# Mutating a nanobody against phosphoglycolate phosphatase

The target was phosphoglycolate phosphatase from Gammaproteobacteria.

Target sequence, possibly a single domain: MLIIFDWDGTIIDSSDKIVFCMQQAASQCGFPVCSADSIRNIIGLELSVAIAMLYPELDSAAVQEIRAWYVRCFIEADKEPCQLFPGVESTLHALKHQGHDLCVATGKSRRGLDRVFTGLDISALFSASRCADETASKPDPLMLHQLCVEMSVNPCDAVMVGDTEYDLEMANKIAMPSVGVSYGAHSSERLVRWSPLVIIDEFASLVTVLGSHHSM

Starting nanobody, numbered sequentially rather than by an antibody scheme: EVQLVESGGGLVQPGRSLTLSCAASGFDVSGNVMGWYRQAPGKQRELVAAIRRFVTLYADSVKGRFTISRDNAKNSIYLQMNSLRPEDTALYYCAKLDTKTLYELKDGEYAYWGQGTQVTVSS

Predicted structure:
């Protein structure tokens, strides 16, 4: 089966760093600092889209200024790398062993994903990826469509795994089934509205929930 | 009329296996969330396993020992029970669950269930 993963909040425990860097960027630019909850709400979106949502009254020049400070802060903060969520590495290996193909659909830029991939052994497990600057921002389903074309899989025969409404809404728009994770940026109460097949509390549960065979 | 008919229960020794079957009529199992519940004497009925499309969910107490499966051609679901223990002794029910999302095994959001089949594990 084709399994498509979000990155931040699904595979890597990065939400605190994202919140910190967004707050620092706003402070450096002299704009009001948004709450952690407001910032968690926009995790998963393309960075300029996310900033525009947090600051709807600001023009593109101000959005670009916050964006530049955020990127600077994030690169510095990444000197202490984020950790994978518990059980992610062993689970990804188990899913590959079971014959699944693994891909990434992320709100990160290509530059950001490639930087993280350079430091991680698990990056070799993914057959393809799409980043927000290469395609349309979530919840637009374009990145999922592109991955399905590249992997020669119908969307209804793949599964999206994500932690935000943007992930699950994106999958829903292309009739792709989804799995929500409860431990990421959005609460399970928000995720259920998109009717994922299942919501799991631990990444390792994917081995058992996706490992089913059915006879014909 | 929706009907669920369980079979395959019996008396078995600890460590042995049983396969429970549930024949459904009046609806297609393939388009629905299906589950197995059990009720031990003096205890609440608990969800043991559930299936929706290619996704399955298990109670912690049965993970790695029990397997739920579906046969769409026979309009049936099954529960393969391996390494049975005395604490697995219960009346086992097949159910059509009234939910769109599997999230935690929770008590009784089922629309229909059968009469049950008894499983007794003792020496």

All structures and effects on binding were computed rather than measured, with each outcome reflecting how a structure prediction model judged the interface.

## The binder's CDR2 and CDR3 loops

Round 1 introduced L57E+G108A, and the modelled interaction got weaker than in the starting design. The pair put a negative charge in place of hydrophobic Leu57 in CDR2 and added a methyl group at flexible Gly108 in CDR3. Neither the start nor the variant could be placed reliably on the target, so contacts could not explain the difference.

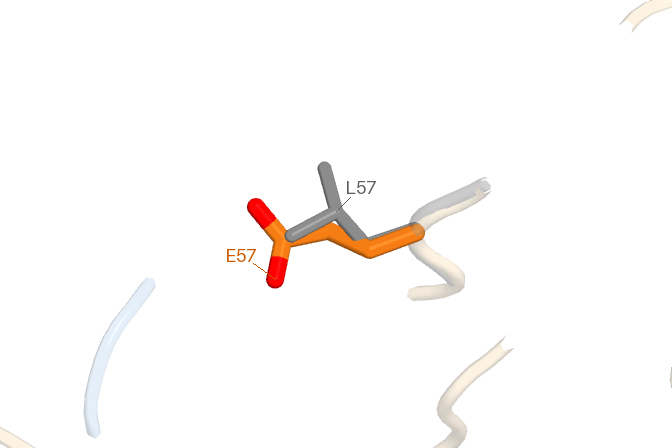
L57E, with the old binder overlaid on the new pose, the old side chain in gray and the new in orange; target residues, blue in these close-ups, were too distant to draw here. The close-ups each come from a single predicted structure, whose polar contacts are dashed; the text counts only contacts that most of the models share.

In round 2, Y103L lowered predicted affinity. Leucine kept this CDR3 position hydrophobic but gave up the aromatic ring and hydroxyl of tyrosine. Either feature may have been useful, although the binding geometry remained uncertain, and the binder kept Tyr103.

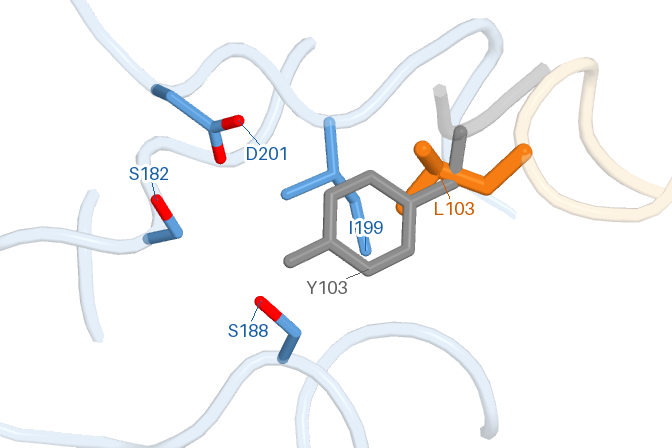
Y103L beside target residues Ser182, Ser188, Ile199 and Asp201.

Round 3 tested R53Y+L102Y, which was predicted to weaken binding. Bulky aromatic side chains replaced the positively charged Arg53 in CDR2 and the aliphatic Leu102 in CDR3. With no trustworthy model of the complex, the loss could not be traced to either tyrosine.

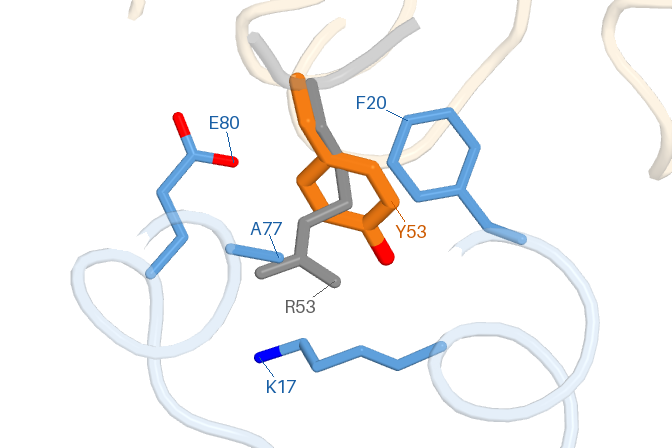
R53Y with target residues Lys17, Phe20, Ala77 and Glu80, the old binder overlaid on the new pose.

V55I+L102Y, in round 4, also gave a weaker modelled interaction. Isoleucine enlarged Val55 in CDR2 by a single carbon, and the nanobody's placement stayed unresolved. Tyr102 had now appeared in two unfavorable pairs, which cast suspicion on it without isolating its effect.

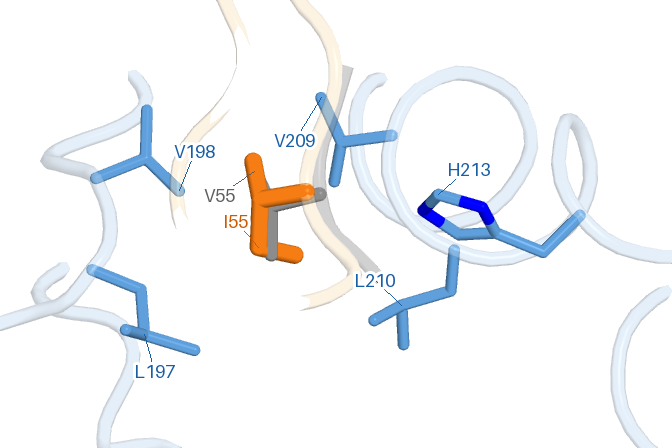
V55I among target residues Leu197, Val198, Val209, Leu210 and His213.

## Around binder positions 52 and 101

Predicted affinity fell with R52G in round 5. Glycine removed the long, charged side chain from this CDR2 position and allowed the backbone more freedom. No dependable binding mode emerged, and the result suggested that simply getting rid of the arginine was not enough to help.

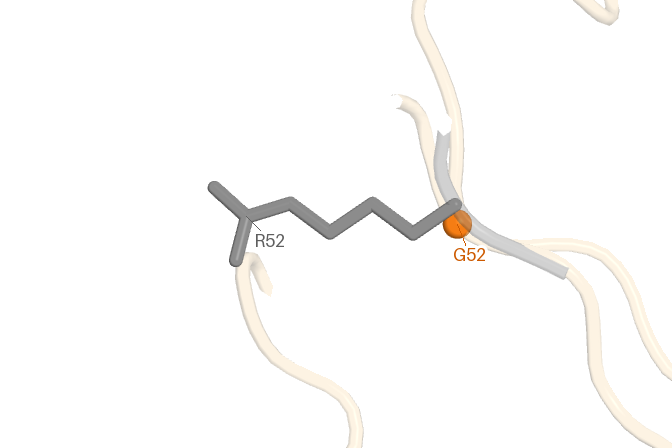
R52G, with the old binder overlaid on the new pose and no target residue near enough to draw.

Round 6 brought R52D+T56A, and the modelled interaction again got weaker. Within CDR2, aspartate reversed the charge at position 52, while alanine removed the hydroxyl and branching of Thr56. The complex was too uncertain to show which mutation mattered.

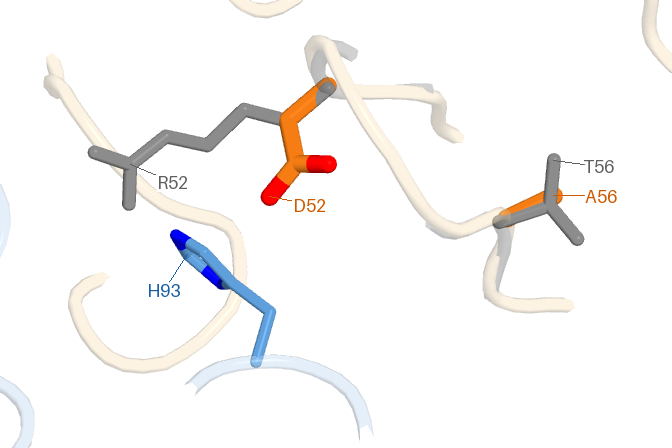
R52D+T56A with target residue His93, the old binder overlaid on the new pose.

In round 7, T101M was predicted to weaken binding. A long, flexible methionine replaced a short, branched threonine in CDR3, removing a hydroxyl capable of hydrogen bonding. There were no reliable contacts to interpret, and the starting design remained the running best.

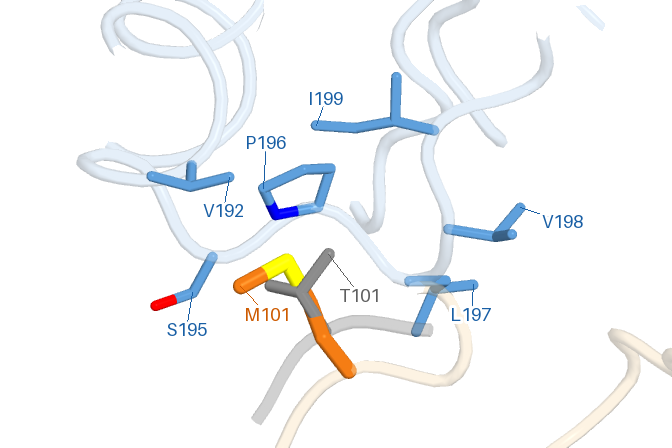
T101M near target residue Val192 and the stretch from Ser195 to Ile199.

Round 8 combined R52L+E104L, and predicted affinity rose, making this variant the running best. The nanobody now adopted a well-defined position on the target. Its Leu52, in CDR2, rested against Leu197 in a target loop, whereas its Leu104, in CDR3, made no consistent contact with the target.

A plausible reading was that the target's hydrophobic Leu197 suited a hydrophobic neighbor. That fitted everything tried at binder position 52, since arginine and aspartate were charged and glycine had no side chain to offer. Still, the two leucines arrived together, and removing the charge of the binder's Glu104 could have helped indirectly. Both were carried forward.

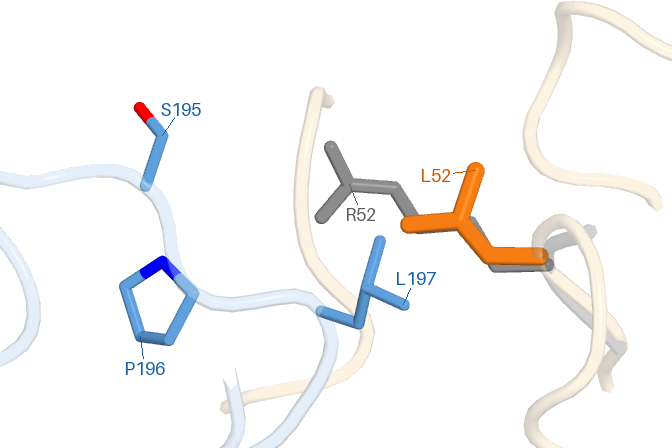
R52L next to target residues Ser195, Pro196 and Leu197.

## The target backbone at Val209 and from Leu197 to Ile199

With T56A+L57I in round 9, the modelled interaction got stronger, and both CDR2 mutations joined the running best. The binder's Thr56 had formed a side-chain hydrogen bond to the backbone of target Thr208 and a backbone-to-backbone bond with target Val209, both helical residues. Ala56 kept only the backbone bond, which needed no hydroxyl. Next door, Ile57 grazed target Val198 and Val209, where Leu57 had made no lasting contact.

Elsewhere, the binder's Phe54 lost its packing against target His213, and its Val55 lost contact with target Val198. These changes did not readily explain the improvement. T56A had also been part of the unfavorable pair in round 6, with a different partner and background, so its own contribution stayed unknown.

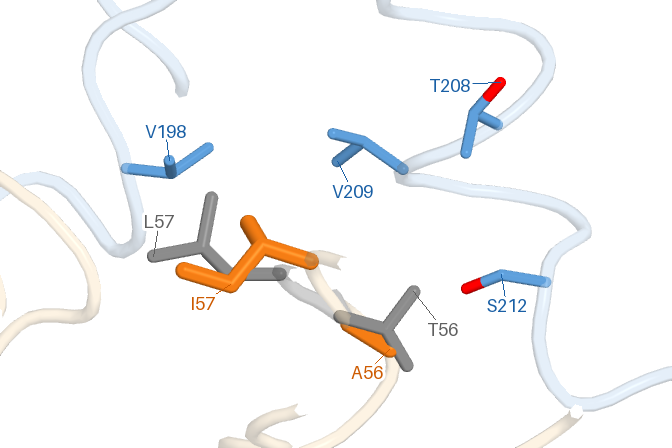
T56A+L57I with target residues Val198, Thr208, Val209 and Ser212.

Round 10 made the single mutation L102I, which was predicted to strengthen binding and was carried into the running best. In CDR3, Leu102 had lain against target Val198 and formed a backbone-to-backbone hydrogen bond with target Leu197. Ile102 preserved both interactions and extended the backbone pairing to target Ile199. Val198 and Ile199 belonged to a strand, and isoleucine, branched at its beta carbon, tends to favor the extended shape that strand pairing requires. That preference may have aligned the loop better than leucine or the bulkier tyrosine could.

The surrounding contacts shifted too. The binder's Val55 regained its contact with target Val198, and its Thr101 settled against target Pro196 and Val198. In exchange, hydrogen bonds were lost from binder Thr101 to the target Leu197 backbone and from binder Tyr103 to target Ser188. Moving one methyl group had thus altered modelled contacts in both loops.

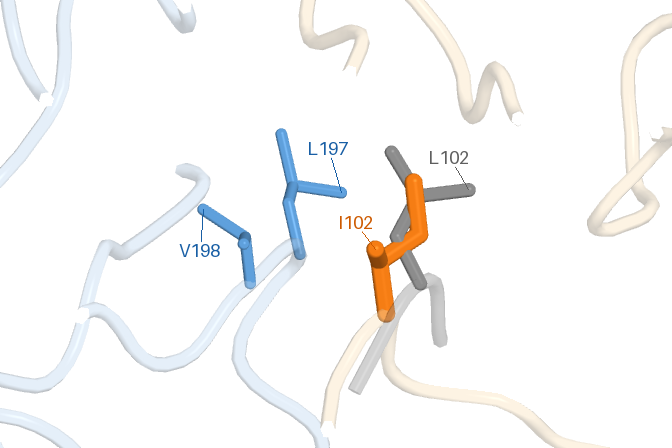
L102I alongside target residues Leu197 and Val198.

## The side chains facing target Pro177, Pro196 and their neighbors

In round 11, R53Q+F54N lowered predicted affinity sharply. In the running best, the binder's Arg53 lay against target Pro177 and Leu197, while its Phe54 nestled among target Met1, Val159, Pro177, Leu197 and Leu210. With polar amides at both CDR2 positions, the nanobody no longer had a reliable placement. Asparagine seemed a poor substitute for a phenyl ring in such hydrophobic surroundings, though the loss of arginine could also have contributed.

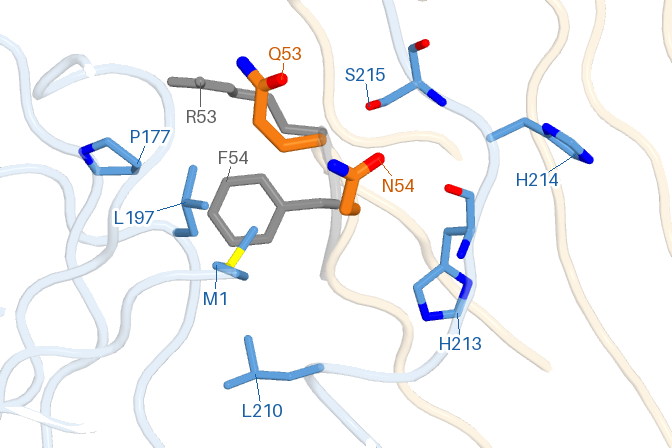
R53Q+F54N overlaid on the earlier design's pose, with target residues including Met1, Pro177, Leu197, Leu210 and His213.

F54H+T101W followed in round 12, and the modelled interaction became much weaker. Histidine kept a ring at binder position 54, but a smaller and more polar one. In CDR3, Thr101 had hydrogen-bonded to the backbone of target Pro196 and fitted against Pro196, Val198 and Ile199, a site probably too tight for tryptophan. The variant's binding mode was uncertain, and either mutation could have been responsible.

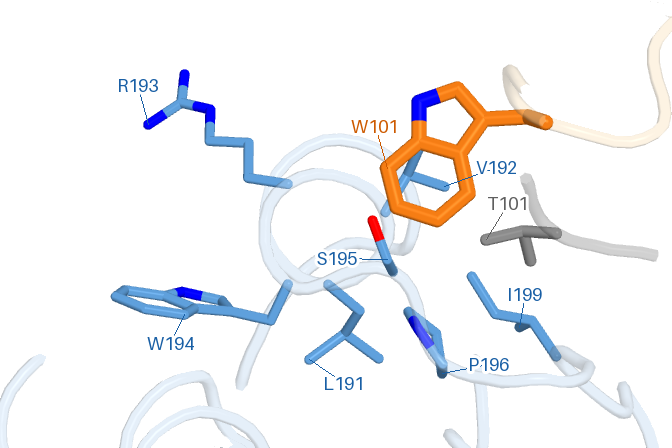
T101W overlaid on the earlier design's pose, with target residues Leu191 through Pro196 and Ile199.

Round 13 tried F54I+Y103R, which was predicted to weaken binding greatly. Isoleucine retained the hydrophobic character of the binder's Phe54 but lacked its flat shape and reach. The binder's Tyr103 had leaned on target Ser188 and Ile199 and hydrogen-bonded to target Asp201. Arginine could in principle have paired with that aspartate, but no credible complex emerged to support the idea. The outcome agreed with round 2 in favoring tyrosine, although the effects of the two mutations could not be separated.

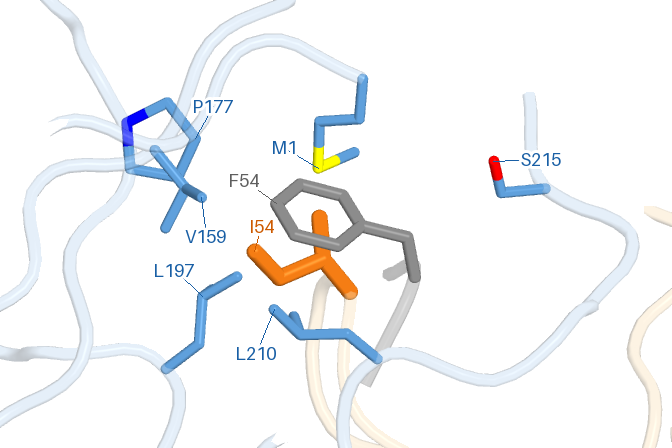
F54I overlaid on the earlier design's pose, among target residues Met1, Val159, Pro177, Leu197, Leu210 and Ser215.

Predicted affinity was far lower with T101S in round 14. Serine still had a hydroxyl like the one that had bonded to the backbone of target Pro196, and lacked only threonine's methyl group, yet the nanobody's position became uncertain. That methyl probably supported packing against target Pro196, Val198 and Ile199, or held the hydroxyl and loop in a useful orientation. Together with the methionine and tryptophan variants, this pointed to a narrow preference for threonine's size and branching.

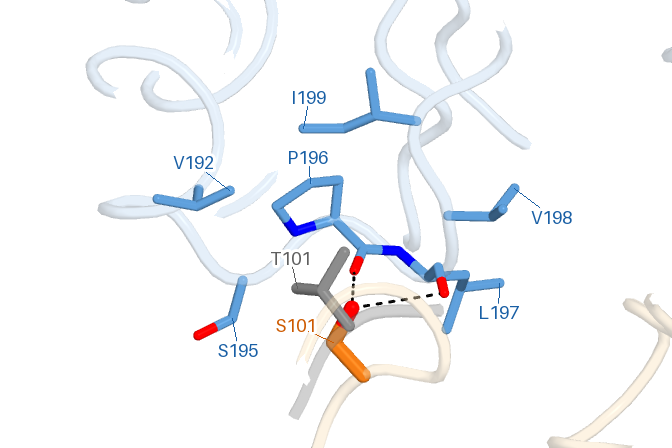
T101S with target residue Val192 and the stretch from Ser195 to Ile199.

In round 15, R53H+Y58V made the modelled interaction far weaker, leaving the running best unchanged. In CDR2, His53 still touched target Leu197 but lost the contact that the longer arginine had made with target Pro177. The binder's Tyr58 had only brushed target His213, and Val58 found no regular partner. CDR3 was affected as well: Thr101 lost its packing against target Ile199, and Tyr103 lost its hydrogen bond to target Asp201. One or both mutations may therefore have changed how the whole nanobody sat.

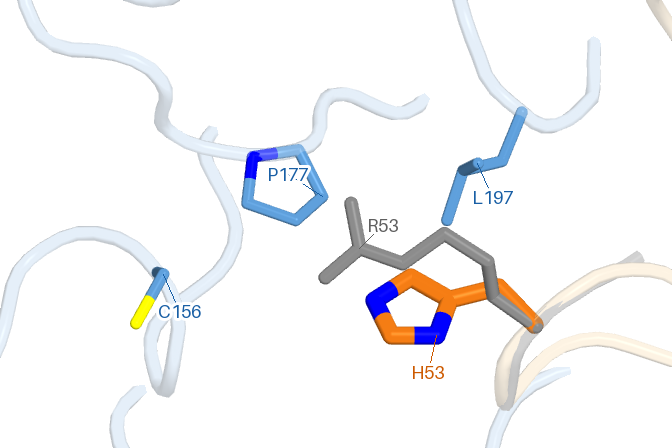
R53H near target residues Cys156, Pro177 and Leu197.

## The interface as a whole

The best design overall came from round 10 and carried R52L+T56A+L57I+L102I+E104L. Its predicted affinity was far higher than that of the start, and its interface was modelled with confidence.

Final sequence: EVQLVESGGGLVQPGRSLTLSCAASGFDVSGNVMGWYRQAPGKQRELVAAILRFVAIYADSVKGRFTISRDNAKNSIYLQMNSLRPEDTALYYCAKLDTKTIYLLKDGEYAYWGQGTQVTVSS

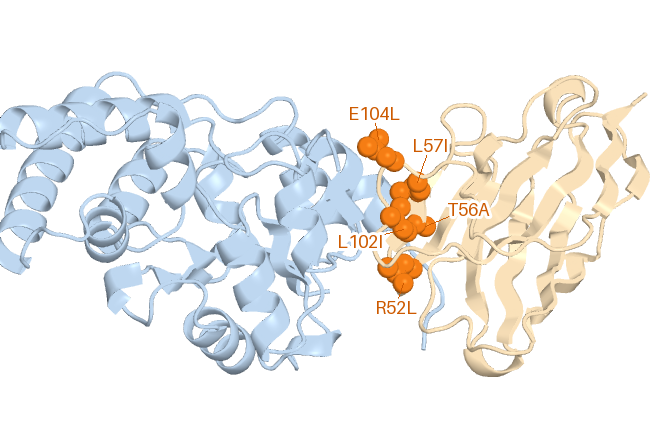
The whole final complex, with the target in pale blue, the binder in pale orange and the side chains that differed from the start as orange spheres.

The predictions favored a binder that covered the hydrophobic surface around target Leu197 with CDR2. That meant an aliphatic Leu52, a long Arg53 reaching target Pro177, a nonpolar aromatic Phe54 among target Met1, Val159 and Leu210, and a compact Val55 against target Leu197 and Val198. Alanine sufficed at binder position 56, where the backbone bonded to target Val209. Support for these side chains came from contacts and paired mutations, and the separate value of the binder's Ile57 and Leu104 was not established.

In CDR3, single mutations gave firmer guidance. The predictions favored the small, branched, hydroxyl-bearing Thr101 at target Pro196, a beta-branched Ile102 whose backbone paired with target Leu197 and Ile199, and an aromatic Tyr103 able to hydrogen-bond to target Asp201. They disfavored glycine at binder position 52, a smaller or larger side chain at 101 and leucine at 103, along with the pairs that introduced Asp52, Tyr102 or Arg103 or replaced Arg53 or Phe54.